Reading a minibinder interface, mutation by mutation

The target is a mobile element protein from Bacilli, or possibly one domain of it.

Target sequence: MSTSSPIKNQEKLRELKNLWDKTSKKYVLIDFMLNTGLRVSDVLSTKVGTVLHGEYIGIEQKTNKPKRFQLNAGIQLIIRDYIIANDLQENDYLFPSNKNPEKPISRYQAFRIVQESGDLIGLKLSPHSLRKTFGYLHYKRTNDVSLLMKVFNHSSPAVTLSYIGLDEETMQNEIYNHYI

The site spans helices and loops rich in basic and aromatic side chains. The binder is a helical minibinder of 93 residues.

Starting binder sequence: MSEDEEDAIEDILFLFAQLIAAIEKGASQKVLDKILDELRSLEKKYPDIMRVLLKHFDEIKPLLKEFLKADGDDAAFKKVYALGIRKVAEARQ

All structures and shifts in binding here are computed, and none has been checked by experiment. Each candidate is made from, and compared with, the best design so far, called the template.

What happens on changing the binder's glutamate 10 to tyrosine? The candidate is predicted to bind far more weakly. In helix 1, Glu10 forms a salt bridge with target Arg107 and a hydrogen bond with target His128. The variant cannot be placed reliably, so lost charge and added bulk are only possible causes.

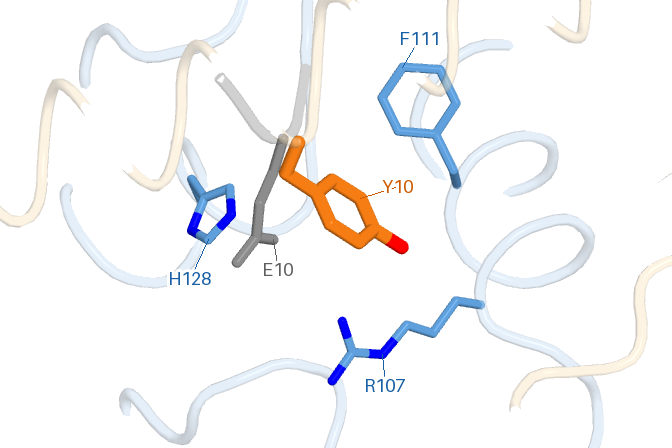
Glutamate 10 to tyrosine, with the old side chain gray, the new one orange, and target Arg107, Phe111 and His128 blue. Throughout, dashed lines are the polar contacts of just the one model drawn; the text counts only contacts that most of the models share.

How does the binder fare with aspartate 4 to phenylalanine and glutamine 18 to isoleucine? It comes out level in the prediction, and the template stays. In helix 1, position 4 trades a salt bridge with target Lys132 for contact with Ser162, while position 18 loses its hydrogen bond to target Gln115. New packing may offset the lost polar bonds.

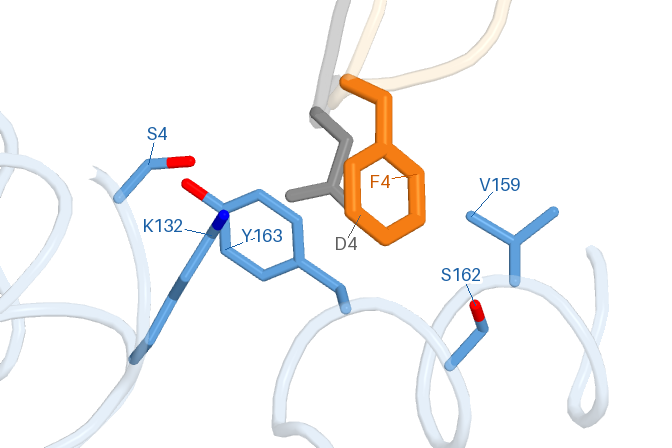
Aspartate 4 to phenylalanine, near target Lys132, Ser162 and Tyr163.

What about lysine 34 to arginine, in binder helix 2? This candidate is predicted to bind more tightly and becomes the template. Arginine keeps the salt bridge to target Asp119 and also rests against target Gln115. Its broad, flat guanidinium group probably adds contact while preserving the charge.

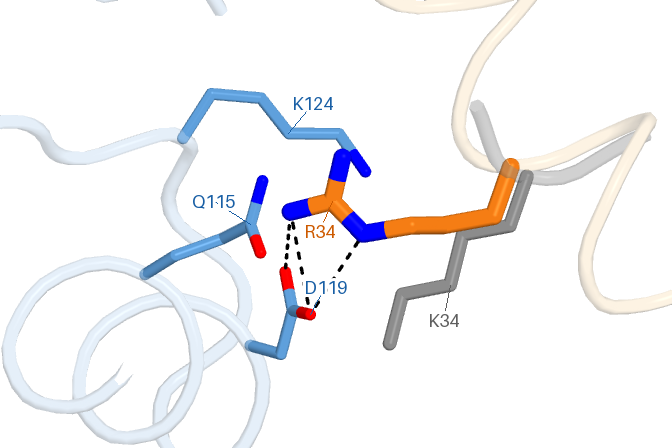
Lysine 34 to arginine, beside target Gln115, Asp119 and Lys124.

What comes of pairing glutamate 10 to glutamine with aspartate 74 to threonine? The pair underperforms severely in silico. Both binder acids, from helices 1 and 4, form salt bridges with target Arg107. No dependable bound arrangement emerges, perhaps because that arginine loses its charged partners, but neither mutation can be blamed alone.

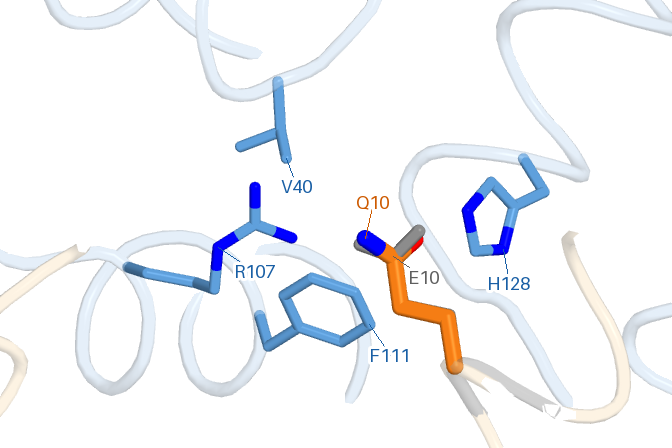
Glutamate 10 to glutamine, overlaid on the template's pose near target Arg107 and His128.

And aspartate 74 to valine by itself? It comes out far behind in the prediction. The binder's aspartate hydrogen-bonds to target Ser41 and pairs with Arg107, whereas valine only leans on target Ser41 and Leu44. Nonpolar contact seems a poor substitute for those bonds.

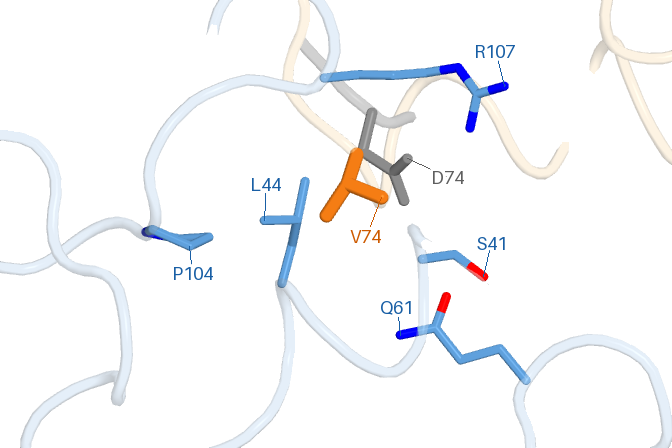
Aspartate 74 to valine, among target Ser41, Leu44 and Arg107.

How does glutamate 10 to histidine compare? Predicted binding is much weaker. The binder's histidine hydrogen-bonds to target Arg107 and His128 and touches Phe111, but the salt bridge is gone. Together with the tyrosine and glutamine results, this suggests that the position needs negative charge.

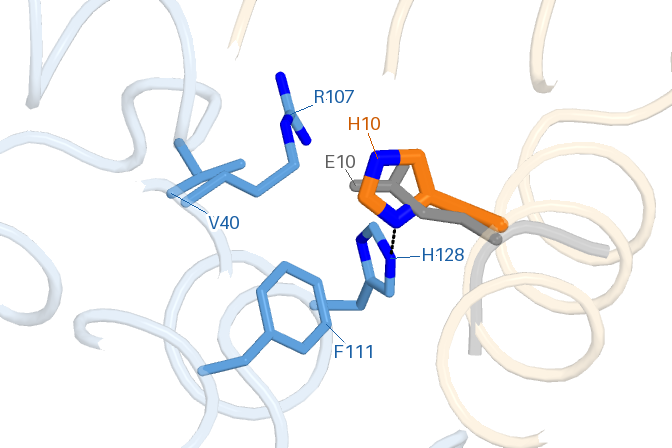
Glutamate 10 to histidine, with target Arg107, Phe111 and His128.

What does glutamine 18 to leucine do? It underperforms in silico. Leucine keeps contact with target Tyr108 and reaches Phe111 but cannot hydrogen-bond to Gln115, and binder Asp11 loses its hydrogen bonds too. These losses may outweigh the packing. The earlier isoleucine carried no net cost, though its companion mutation could have masked one.

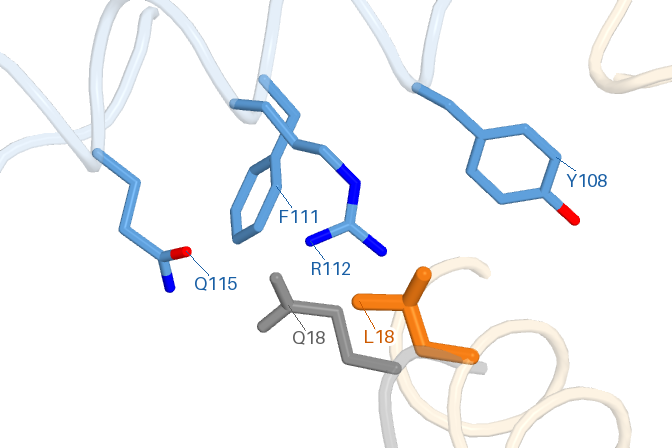
Glutamine 18 to leucine, near target Tyr108, Phe111 and Gln115.

What if phenylalanine 14 to tryptophan accompanies glutamine 18 to phenylalanine? The candidate is predicted to bind far more weakly. In the template, binder Phe14 nestles among target Tyr108, Phe111 and Arg112, with binder Gln18 a turn away. Larger rings may crowd this patch, but the variant's placement is too uncertain to tell.

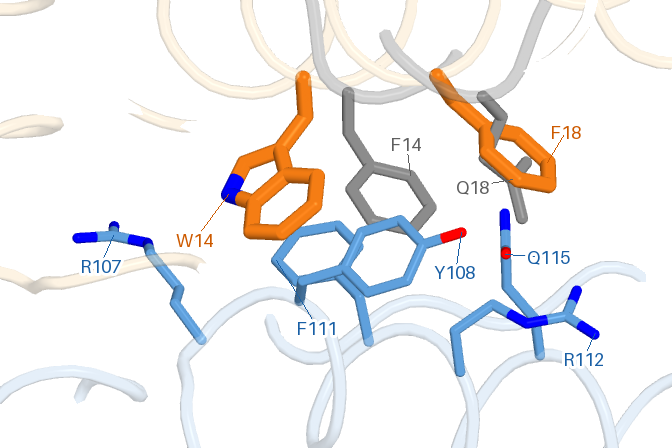
Phenylalanine 14 to tryptophan and glutamine 18 to phenylalanine, with target Tyr108, Phe111, Arg112 and Gln115.

Where do aspartate 7 to isoleucine and glutamate 10 to asparagine leave the binder? It falls far behind in the prediction. Binder Asp7 ordinarily meets target His128 and Tyr163, next to Glu10's salt bridge. The modelled binder now sits differently, with its Ile7 against target His53 and its Asn10 bonded to target Gln76. These acids may together help set the orientation.

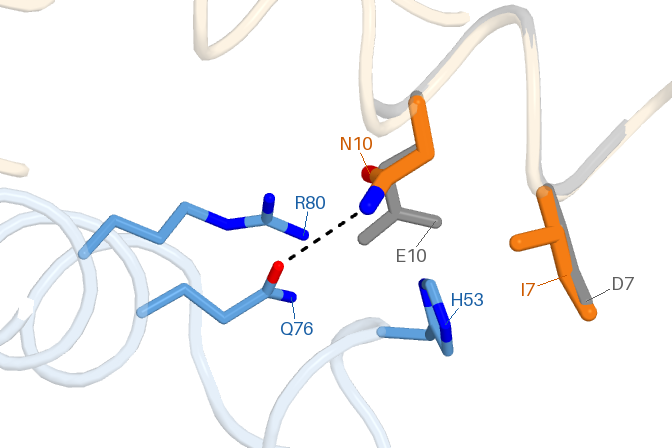
Glutamate 10 to asparagine and aspartate 7 to isoleucine, with the template overlaid on the new pose near target His53, Gln76 and Arg80.

What is the effect of glutamate 3 to tryptophan? The candidate underperforms by a wide margin in silico. Near the start of helix 1, binder Glu3 forms salt bridges with target Arg39 and Arg131 and hydrogen bonds with His154 and Tyr163. Tryptophan lies against target Lys62 and His154, apparently too little to replace that network.

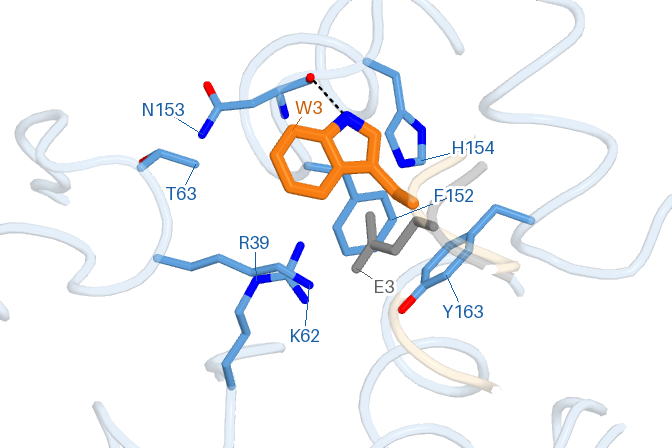
Glutamate 3 to tryptophan, among target Arg39, Lys62, His154 and Tyr163.

How about aspartate 37 to serine with serine 41 to aspartate? Predicted binding is essentially unchanged, so neither is kept. On binder helix 2, Ser37 gains a hydrogen bond and Asp41 a salt bridge, both to target Lys124, which the old residues scarcely reached. The contacts do not explain why no benefit follows.

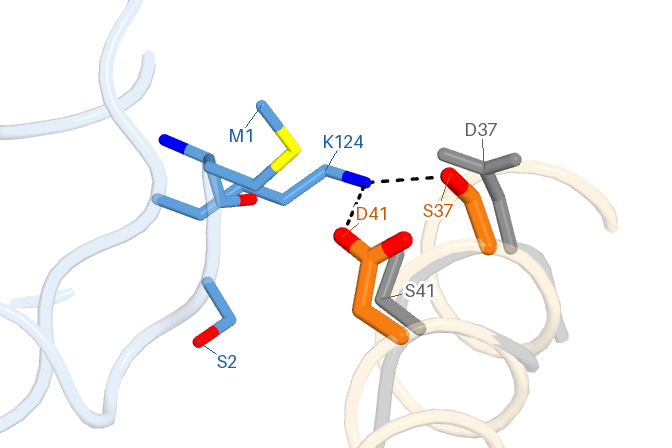
Serine 41 to aspartate and aspartate 37 to serine, near target Ser2 and Lys124.

What follows from aspartate 11 to glutamine plus arginine 34 to leucine? The pair is predicted to bind more weakly. Binder Gln11 retains the hydrogen bonds to target Thr3 and Ser126, while Leu34 gives up target Asp119 and Gln115. The lost salt bridge is a plausible cause, although neither mutation is tested separately.

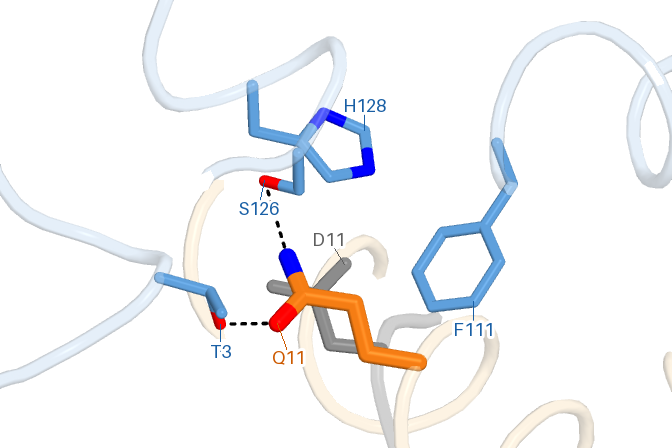
Aspartate 11 to glutamine, beside target Thr3, Ser126 and His128.

How do glutamate 3 to isoleucine and aspartate 74 to glutamate perform together? They come out far behind in the prediction. Binder Ile3 touches target Asn153 and His154 but forms no salt bridges, while Glu74 still pairs with target Arg107 but loses the hydrogen bond to target Ser41. The tryptophan result points toward position 3, though the longer acid may also contribute.

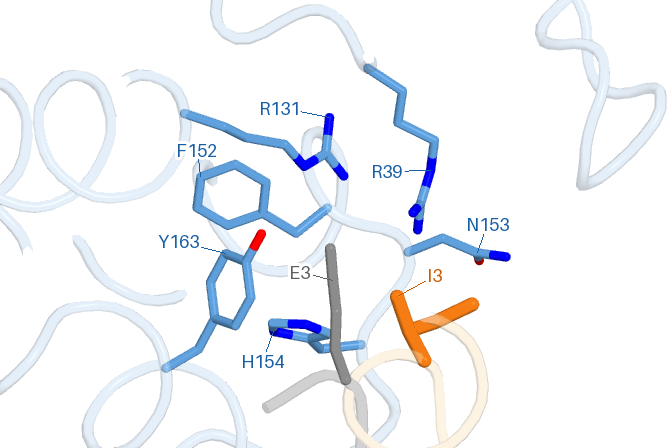
Glutamate 3 to isoleucine, with target Arg39, Arg131, Asn153 and His154.

What about glutamate 6 to arginine, in binder helix 1? It underperforms in silico. A salt bridge with target Lys62 gives way to neighbouring positive charges, which probably repel. The binder loop at Asp71 and Gly72 also loses backbone hydrogen bonds to the target.

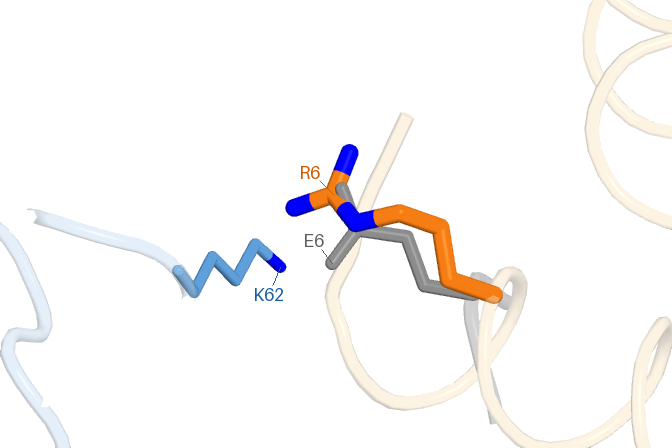
Glutamate 6 to arginine, next to target Lys62.

What results from glutamate 5 to aspartate with glutamate 38 to tyrosine? The candidate outperforms the template in silico and replaces it. On binder helix 2, Glu38 touched only target Lys124, whereas tyrosine also spreads across target Thr3, Gln115 and Asp119, hydrogen-bonding to the last. Binder position 5 makes no lasting contact in either form, so the tyrosine is the likelier contributor, though its effect is not isolated.

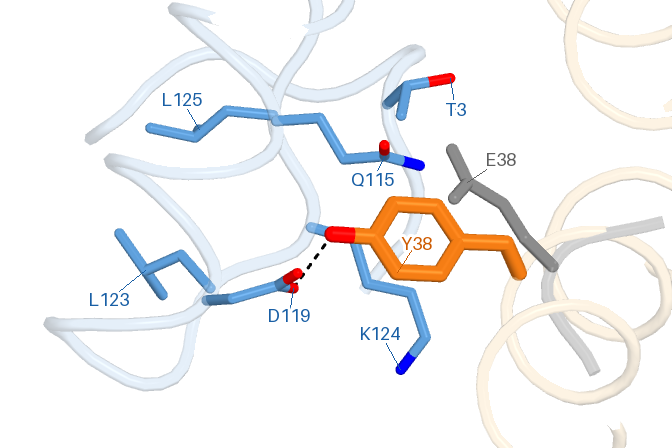
Glutamate 38 to tyrosine, among target Thr3, Gln115, Asp119 and Lys124.

And leucine 42 to asparagine, in binder helix 2? It ties with the template in the prediction and is not kept. Leucine only grazes the target's N-terminal residues, while asparagine hydrogen-bonds to target Thr3. That bond may merely replace one with water.

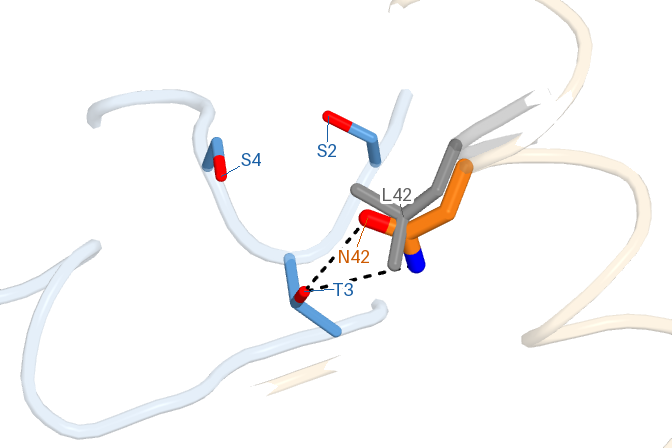
Leucine 42 to asparagine, beside target Ser2, Thr3 and Ser4.

The best design overall carries lysine 34 to arginine, glutamate 5 to aspartate and glutamate 38 to tyrosine. It is predicted to bind far more tightly than the starting binder, with a confidently modelled interface.

Final binder sequence: MSEDDEDAIEDILFLFAQLIAAIEKGASQKVLDRILDYLRSLEKKYPDIMRVLLKHFDEIKPLLKEFLKADGDDAAFKKVYALGIRKVAEARQ

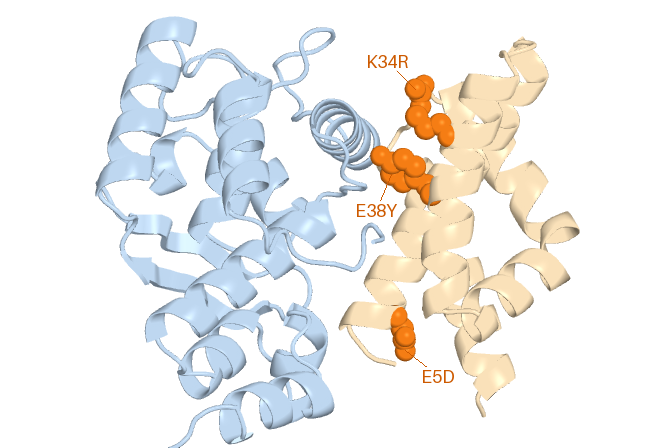
The final complex, with the target pale blue, the binder pale orange and the side chains that differ from the start as orange spheres.

The predictions favor a binder that meets this basic site with well-placed acids: Glu3 for target Arg39 and Arg131, Glu6 for target Lys62, and Glu10 and Asp74 for target Arg107. Binder Asp7 and Asp11 supply hydrogen bonds, while Phe14 and polar Gln18 cover the patch around target Tyr108. On binder helix 2, the predictions prefer arginine to lysine at 34 and, probably, a hydrogen-bonding aromatic ring at 38. In the final model, Tyr38 contacts target Gln115 and Asp119, and Arg34 no longer does so steadily.

The predictions argue against removing the charge at binder positions 3, 10 or 74, reversing it at 6, or enlarging 14 and 18 together. Extra polar contacts from binder positions 37, 41 and 42 bring no clear computed gain.